The target is a STAS domain-containing protein from Sporomusa.

Target sequence: MTLQIRSNEEKVDLLIEGDIYEEHAECLRDMTFSYARRGIKKLDIQLCSTYYISSKGKQCLRLMKDTLDGQGVQVLFKPKL

Starting antibody Fv, numbered sequentially along each chain: VH: QVQLQQSGADLVRPGASVKLSCTASGFTVSGYYMHWVKQRPEQGLEWIGRIFPRSGDTKYAPKFQDKATLTADTSSNTAYLQLSSLTSEDTAVYYCGRGWSLYSWGQGTTLTVSS VL: DIVMTQSQKLMSTSVGDRVSITCKASQIVHFIVAWYQQKPGQSPKPLIYLADTRHTGVPDRFTGSGSGTDFTLTINNVQSDDLADYFCLQFFSLPYTFGAGTKLELK

Folding the sequences together gives this model.
């Protein structure tokens, strides 16, 4: 997994390349929680060359999105999980 | 209970090759990035590279591209660092690490390259 | 390569003090930075990752902050067990690069 970041005052775009396992999903969760603590309200996560996401990794990302939505932070996956 | 157990200290001659090992317990290496880091007193910590054992994909720091070869054997849950054409500059402690952010470390292997 | 600079090589402190160890990146690394503690003869121990997130089992007197290029590890209520070398790492861009370290010692 490799990571590219673009940001402005309103939103952050994360470009993620490669397959996602549990540890990658947990790192993404912690990154998005850190952005939320820093005042970001919109996060776009673009998945590129992602041929596999582990079942626990996918569950982690969905729980992350739900948690942040409850805090008023929008998380969009491209493509949709 | 995650542990990374590294091979014992080694003393080798210049020009030789050596293969250092890192055996994992408490997790399966195939699903994690496994890293190698070199430490010398005056030079600090230097990242050598990483491998993703399931795919065999490797990334190296440019200064180690022609020095180091990373491999893994998922059946023995072990990652390897091979160092070639050894010189005194290769005398160091070598650590293995697990995870994207290096959040688990082995105990280190001391390599001494001496005439 | 991104250079991580720890400008203080040695810091003297007393038990109970608050200490801040700094790390500066030569390029923007966002908050993709980790901190490690190392004692003589031991491997590095992870403390903080993603600039501000404590690793499991790390006491809450260790806090991390920063984004962009400037990062700080703060140790509140320093204990004698905290006397060690401290290293930052950027893991945003390959190759990963470490700071040269800051040694924390008693006055």
């Amino acid at each position: 997994m490799t990571l590219q970041i673009r940001s402005n005052e309103e939103k952050v775009d994360l470009l993620i390349e490669g397959d996602i396992y549990e540890e990658h999903a947990e790192c993404l969760r912690d990154m998005t929680f850190s952005y939320a603590r820093r005042g970001i309200k919109k996060l776009d996560i673009q998945l590129c060359s992602t041929y596999y996401i582990s079942s626990k990794g996918k569950q982690c990302l969905r729980l992350m999105k739900d948690t942040l939505d409850g805090q008023g932070v929008q998380v969009l996956f491209k493509p949709k999980l | 209970q995650v542990q990374l157990q590294q091979s014992g200290a080694d003393l080798v001659r210049p020009g030789a090759s050596v293969k250092l090992s890192c055996t994992a317990s408490g997790f399966t290496v195939s699903g994690y990035y496994m890293h190698w880091v070199k430490q010398r007193p005056e030079q600090g910590l230097e990242w050598i590279g990483r491998i993703f054992p399931r795919s065999g994909d490797t990334k190296y720091a440019p200064k180690f591209q022609d020095k180091a070869t990373l491999t893994a054997d998922t059946s023995s849950n072990t990652a390897y660092l091979q160092l070639s054409s050894l010189t005194s500059e290769d005398t160091a402690v070598y650590y293995c690490g697990r995870g994207w952010s290096l959040y688990s470390w082995g105990q280190g292997t001391t390599l001494t390259v001496s005439s | 390569d991104i250079v991580m600079t720890q400008s203080q090589k040695l810091m003297s402190t007393s038990v109970g003090d608050r200490v801040s160890i700094t790390c500066k990146a030569s390029q923007i690394v966002h908050f993709i930075v980790a901190w490690y503690q190392q004692k003589p003869g031991q491997s590095p121990k992870p403390l903080i990752y993603l600039a501000d997130t404590r690793h499991t089992g790390v006491p809450d007197r260790f806090t991390g902050s920063g984004s962009g290029t400037d990062f700080t590890l703060t140790i509140n209520n320093v204990q004698s067990d905290d006397l060690a070398d401290y290293f930052c790492l950027q893991f945003f861009s390959l190759p990963y690069t470490f700071g040269a370290g800051t040694k924390l010692e008693l006055k």

All structures and outcomes here are computed rather than measured, with each mutation's effect inferred from how a predictive model rates the interface.

## Step 1

VH p.Tyr32His/p.Tyr33Gly replaces two neighbouring rings in CDR-H1. Tyr32 rests against target Glu23, while Tyr33 lies on target His24 and hydrogen-bonds to the Met1 backbone. Predicted binding is reduced, and the starting design remains the running best. Both new residues only graze Glu23, and VH Trp100 loses its backbone hydrogen bond there, so the smaller side chains probably leave this patch underfilled.

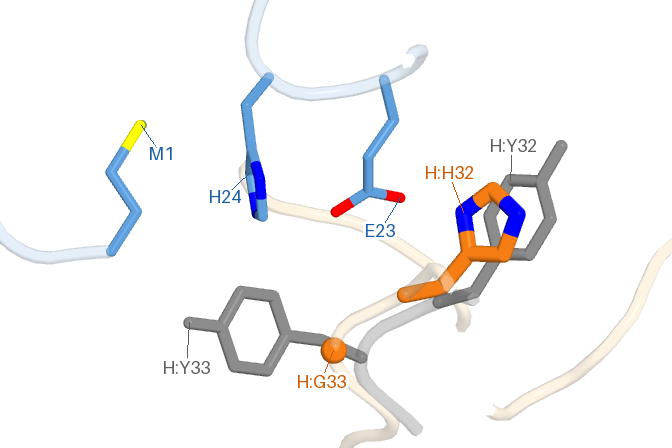
VH p.Tyr32His/p.Tyr33Gly near target Met1, Glu23 and His24, with old side chains gray, new ones orange and target residues blue. Only one of the repeated predictions is pictured each time, with dashes for its possible hydrogen bonds; the description keeps to bonds found in a majority of the models.

## Step 2

VL p.Leu50Tyr/p.Thr53His alters CDR-L2, where Leu50 covers target Asp30 and Met31 and Thr53 brushes Arg37. Predicted binding is essentially unchanged, so neither is kept. Tyr50 retains the packing and adds a hydrogen bond to the target Cys27 backbone, but VH Trp100 loses Met31, which may cancel the gain.

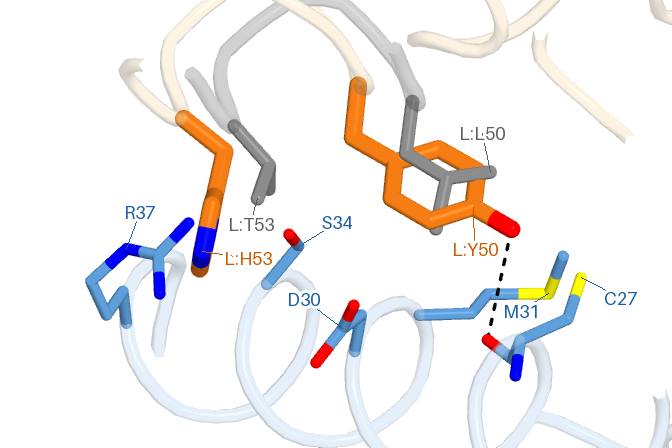
VL p.Leu50Tyr/p.Thr53His beside target Cys27, Asp30, Met31, Ser34 and Arg37.

## Step 3

VH p.Ser55Ala changes a CDR-H2 residue without steady target contact, and VL p.Ile32Leu changes one in CDR-L1 that meets target Met31. The modelled interface improves, and this becomes the running best. Ala55 makes no steady contact either, and Leu32 still meets Met31. Leucine may fit the methionine better, but the contacts do not explain the gain.

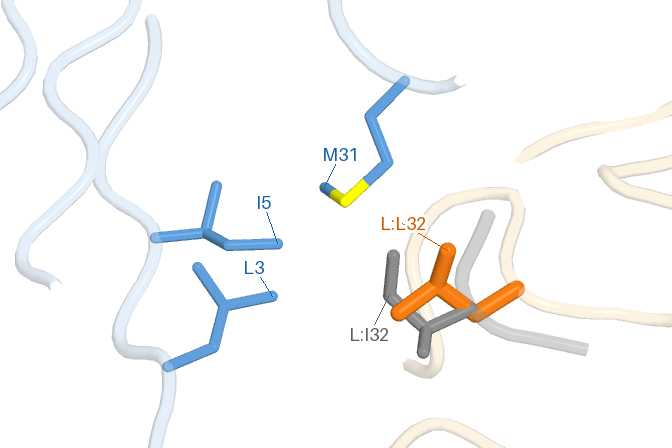
VL p.Ile32Leu with target Leu3, Ile5 and Met31.

## Step 4

VH p.Tyr33Leu comes with VL p.Phe31Trp. In the running best, Tyr33 packs and hydrogen-bonds with target His24, and its backbone bonds to Glu23. Phe31, in CDR-L1, spans target Met31, Ser34, Tyr35 and Arg38. The pair scores far below the running best and is dropped. The model cannot place the complex reliably, so a missing ring at VH 33 and excess bulk at VL 31 are only possible explanations.

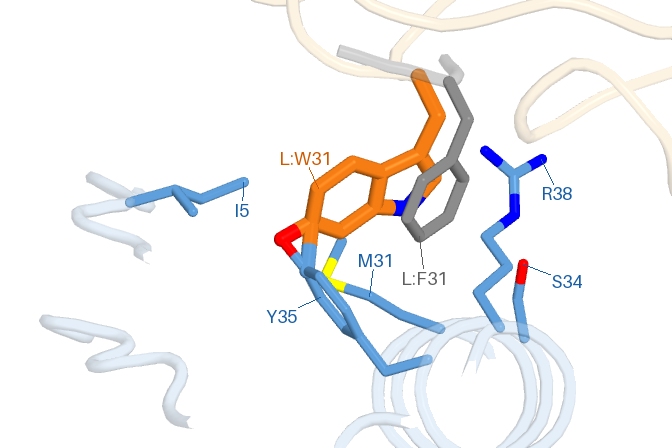
VL p.Phe31Trp with target Ile5, Met31, Ser34, Tyr35 and Arg38.

## Step 5

VH p.Tyr33Trp enlarges the ring on target His24, and VL p.Leu50Lys puts a charge where leucine covers Asp30 and Met31. The modelled interface deteriorates sharply, and both are discarded. Trp33 reaches target Met1, Glu23, His24 and Cys27 but lacks the His24 hydrogen bond. Lys50 bonds to target Ser34 and Arg38 while giving up the leucine's packing, and VL Tyr49, Thr53 and Gly66 also lose contacts. The extra reach in VH apparently cannot offset a disturbed VL side.

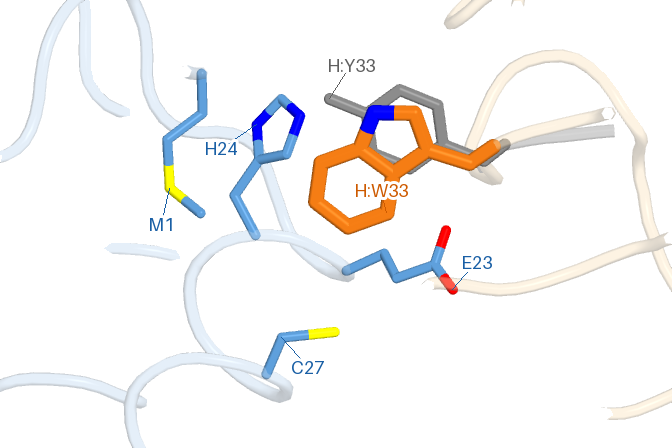
VH p.Tyr33Trp among target Met1, Glu23, His24 and Cys27.

## Step 6

VH p.Tyr32Phe removes the hydroxyl from the ring on target Glu23, and VL p.His30Gly removes the side chain touching Ile5. This variant underperforms badly in silico and is set aside. Phe32 still meets Glu23, whereas Gly30 has no steady contact and VL Gly66 loses its backbone bond to target Arg38. The glycine is the likelier cause, uncovering Ile5 and perhaps loosening CDR-L1.

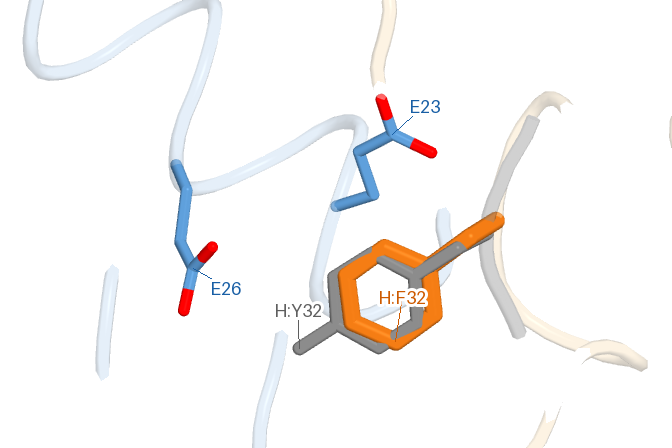
VH p.Tyr32Phe near target Glu23 and Glu26.

## Step 7

VH p.Tyr33Phe/VL p.Phe31Leu revisits the ring on target His24 and the ring spanning Met31, Ser34, Tyr35 and Arg38. Predicted binding holds about level, and the running best stands. Phe33 keeps the His24 packing and the backbone bond to Glu23, suggesting that the ring matters more than its hydroxyl. Leu31 retains only Tyr35 and Arg38, but new contacts from VH Trp100 to target His24 and VL Asp52 to Ser34 may compensate.

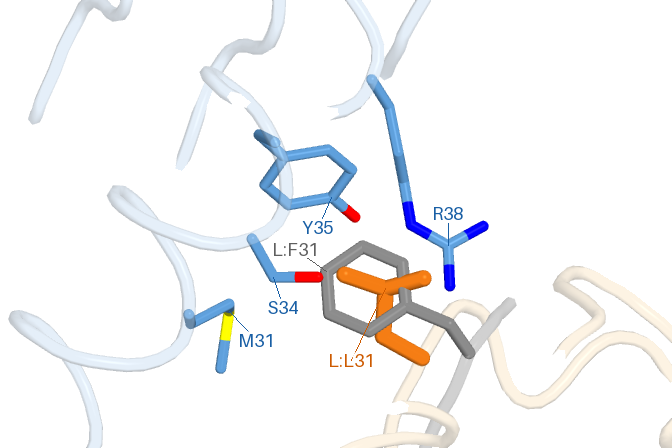
VL p.Phe31Leu facing target Met31, Ser34, Tyr35 and Arg38.

## Step 8

VH p.Gly99Gln adds a side chain where CDR-H3 skims target Glu23, and VL p.Asp52Glu lengthens the acid paired with target Arg37 and Arg38. The pair scores about the same and is not retained. Gln99 settles against Glu23, and Glu52 keeps both salt bridges, presumably because flexible arginines can accommodate either acid.

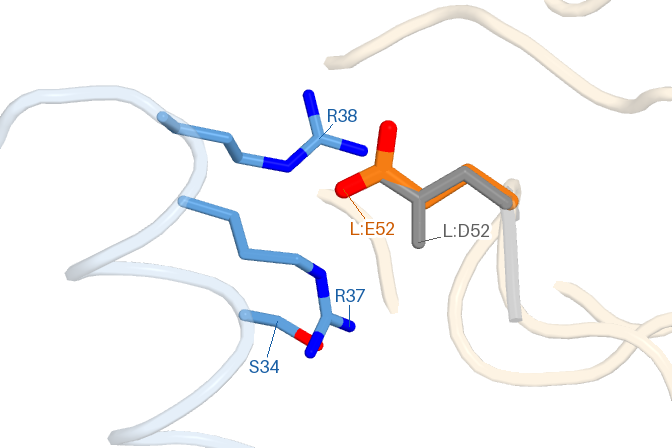
VL p.Asp52Glu with target Ser34, Arg37 and Arg38.

## Step 9

VH p.Arg54Leu replaces a CDR-H2 residue lying against target Tyr21, and VL p.Phe91Tyr changes a CDR-L3 residue with no steady contact. The variant outperforms the running best in silico and takes its place. Leu54 keeps the packing and bonds to Tyr21 through its backbone, while VH Arg50 and Asp57 gain hydrogen bonds to the target Met1 backbone. VL Tyr49 lets go of Asp30. Leucine plausibly seats CDR-H2 better on the aromatic ring, though Tyr91 could contribute without touching the target.

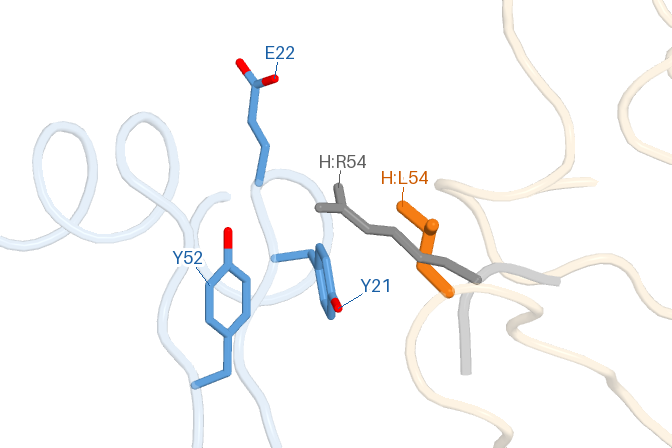
VH p.Arg54Leu near target Tyr21, Glu22 and Tyr52.

## Step 10

VH p.Leu54Val shortens the residue on target Tyr21, and VL p.Leu50Gln makes the one over Asp30 and Met31 polar. Predicted binding is greatly reduced, so both are rejected. Val54 still touches Tyr21 but without the backbone bond, and VH Asp57 releases target Met1. Gln50 hydrogen-bonds to target Ser34 and the Asp30 and Met31 backbones, yet no longer packs against Met31. As with lysine, polar bonds seem a poor exchange for covering the methionine.

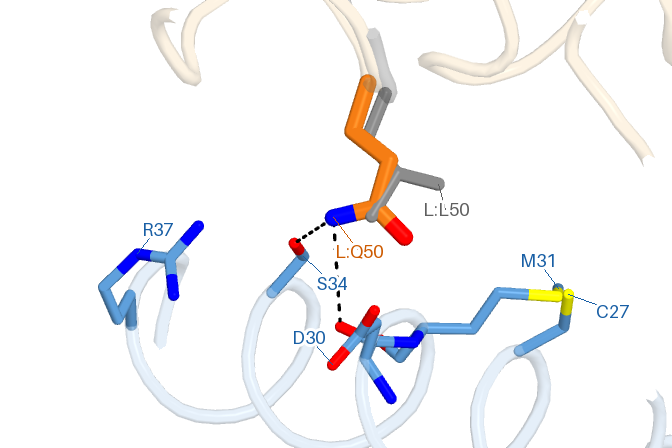
VL p.Leu50Gln among target Cys27, Asp30, Met31, Ser34 and Arg37.

## Step 11

VL p.Leu50Ile/p.Thr53Val changes the leucine on target Asp30 and Met31 and the threonine now hydrogen-bonded to Arg37. It scores below the running best and goes no further. Ile50 reaches only Asp30, Val53 has no hydroxyl for Arg37, and CDR-H2 loses its bonds to target Met1 and Tyr21. Some packing appears elsewhere, but even these conservative swaps seem to shift the whole fit.

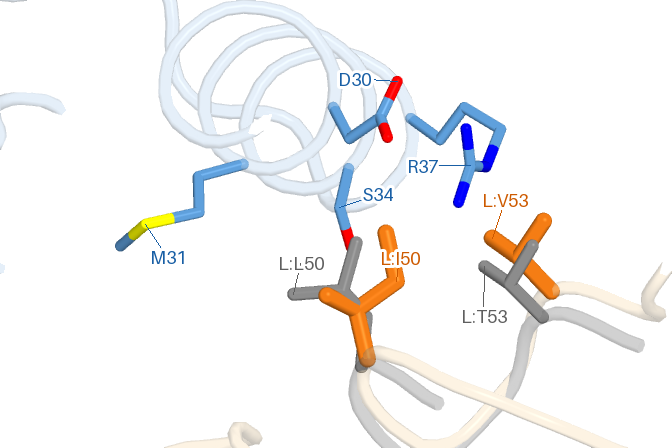
VL p.Leu50Ile/p.Thr53Val with target Asp30, Met31, Ser34 and Arg37.

## Step 12

VH p.Gly31Glu and VL p.Thr53Glu introduce acids where glycine brushes target Glu23 and threonine bonds to Arg37. The modelled interface is no better or worse, and neither is carried forward. Glu31 stays peripheral, and Glu53 forms a salt bridge with Arg37. That arginine already pairs with VL Asp52, so a second acid may add little.

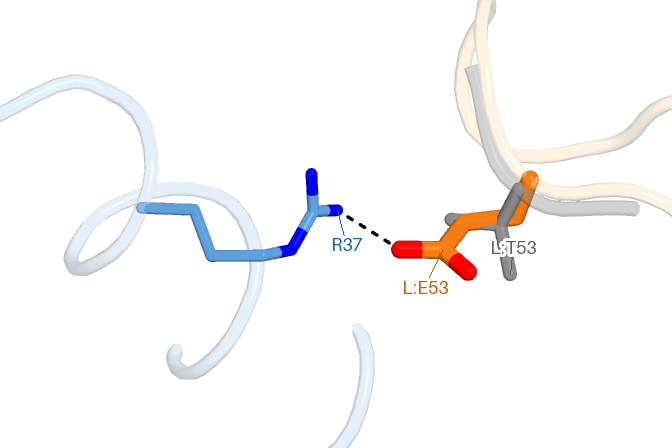
VL p.Thr53Glu beside target Arg37.

## Step 13

VH p.Thr58Ile alters a CDR-H2 position without steady contact, and VL p.Phe92Leu alters the CDR-L3 residue against target Ile5. Predicted binding is improved, giving a new running best. Ile58 stays off the target, Leu92 keeps the Ile5 contact, and VH Tyr103 regains the hydrogen bond to target Glu23 it had at the start. A smaller aliphatic group may let the Fv settle better, but the two mutations' effects cannot be separated.

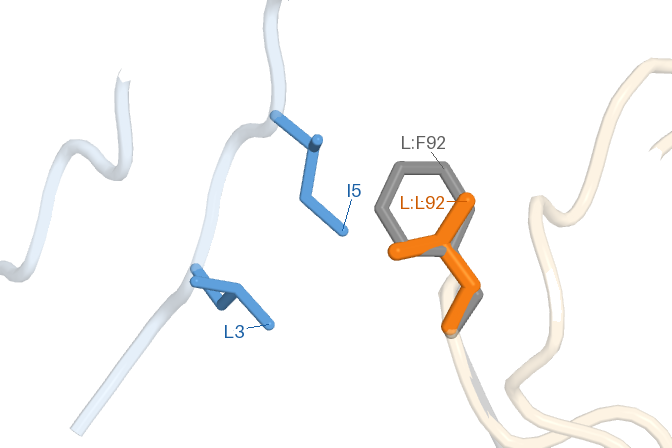
VL p.Phe92Leu next to target Leu3 and Ile5.

## Step 14

VH p.Tyr33Leu/p.Leu54Pro changes the tyrosine that now engages target Met1, Glu23 and His24, and the leucine on Tyr21. The modelled interface deteriorates severely, and the running best is retained. Leu33 contacts only Glu23. Pro54 still meets Tyr21, but VH Arg50 and Asp57 lose target Met1, and VH Tyr103 loses Glu23. Leucine probably cannot replace a flat ring against His24, and proline may distort CDR-H2.

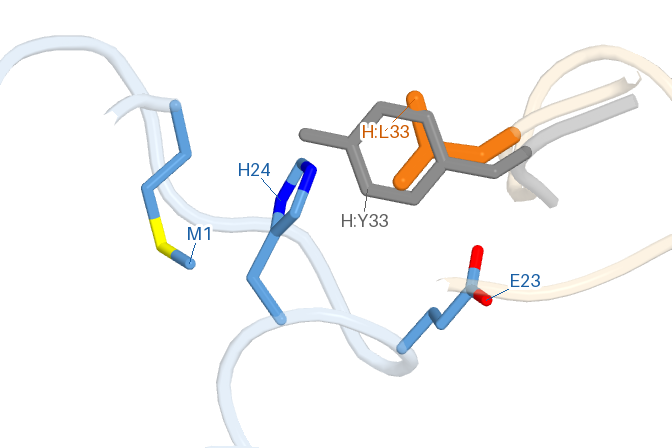
VH p.Tyr33Leu with target Met1, Glu23 and His24.

## Step 15

VH p.Gly99Asp/VL p.Thr53Trp replaces the glycine near target Glu23 and the threonine bonded to Arg37. The pair underperforms in silico and is left behind. Asp99 brings a like charge close to Glu23, which loses its bond from VH Tyr103. Trp53 trades Arg37 for target Asp30 and Phe33, and VL Leu50 slips off Met31. Repulsion is a plausible cause, since neutral glutamine was tolerated at VH 99, but the bulky tryptophan may share the blame.

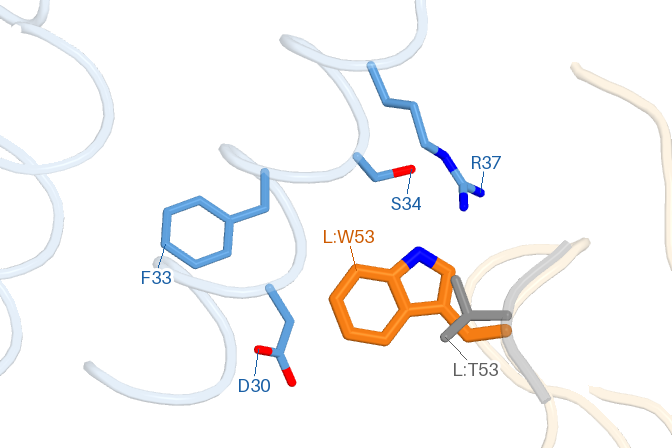
VL p.Thr53Trp near target Asp30, Phe33, Ser34 and Arg37.

## Step 16

VH p.Tyr32Val/p.Tyr33Pro removes the CDR-H1 rings that together engage target Met1, Glu23 and His24. The variant scores far below the running best and is discarded. Both new residues touch only Glu23, while VH Asp57 loses target Met1 and VH Trp100 loses Leu3. Proline has neither an aromatic face for His24 nor a backbone NH to offer Glu23, which likely accounts for part of the loss.

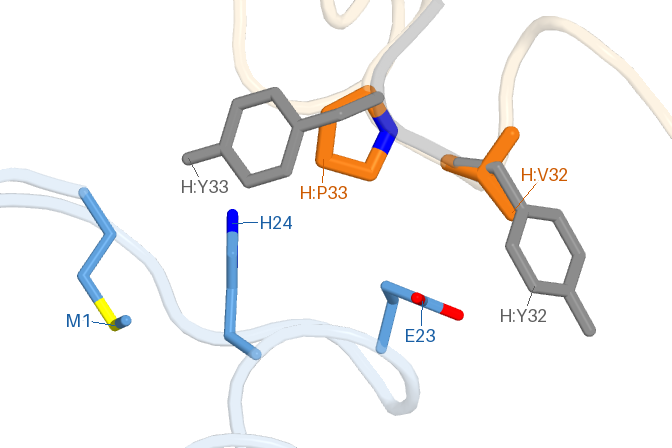
VH p.Tyr32Val/p.Tyr33Pro facing target Met1, Glu23 and His24.

## The final design

The best design overall comes from step 13 and carries VH p.Arg54Leu/p.Ser55Ala/p.Thr58Ile and VL p.Ile32Leu/p.Phe91Tyr/p.Phe92Leu. It scores far above the start, with a confidently predicted interface.

Final sequence: VH: QVQLQQSGADLVRPGASVKLSCTASGFTVSGYYMHWVKQRPEQGLEWIGRIFPLAGDIKYAPKFQDKATLTADTSSNTAYLQLSSLTSEDTAVYYCGRGWSLYSWGQGTTLTVSS VL: DIVMTQSQKLMSTSVGDRVSITCKASQIVHFLVAWYQQKPGQSPKPLIYLADTRHTGVPDRFTGSGSGTDFTLTINNVQSDDLADYFCLQYLSLPYTFGAGTKLELK

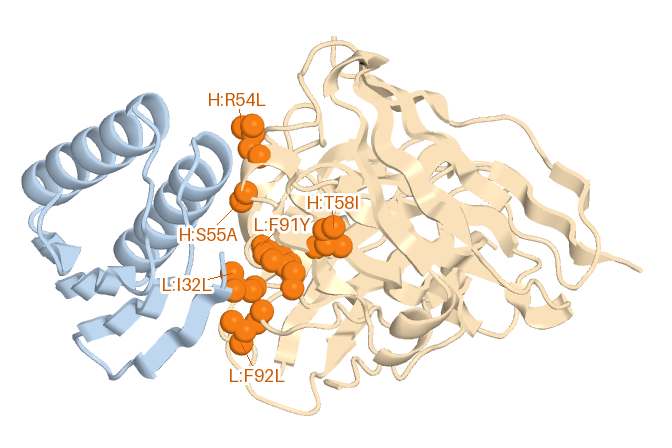
The final complex, with the target pale blue, the binder pale orange and side chains that differ from the start as orange spheres.

## What the target wants

Around target Met1, Glu23 and His24, the predictions favor aromatic residues: VH Tyr32, Phe52, Trp100, Tyr103 and especially Tyr33, where phenylalanine is the only tolerated substitute among those tried. VH Trp100 also covers target Leu3 and Cys27, VH Arg50 and Asp57 hold the Met1 backbone, and VH Leu54 suits Tyr21.

On the VL side, they favor moderately sized nonpolar groups, with Leu32 and Leu50 on target Met31, Leu92 beside His30 on Ile5, and Phe31 or leucine against Tyr35 and Arg38. Target Arg37 and Arg38 suit an acid at VL 52, backed by a polar residue at VL 53.

The predictions disfavor losing the ring at VH 33 or the side chain at VL 30, putting valine or proline at VH 54, crowding Glu23 with an acid at VH 99, and trading the packing of VL Leu50 for hydrogen bonds. Because every mutation was tested in a pair, these individual preferences remain inferences.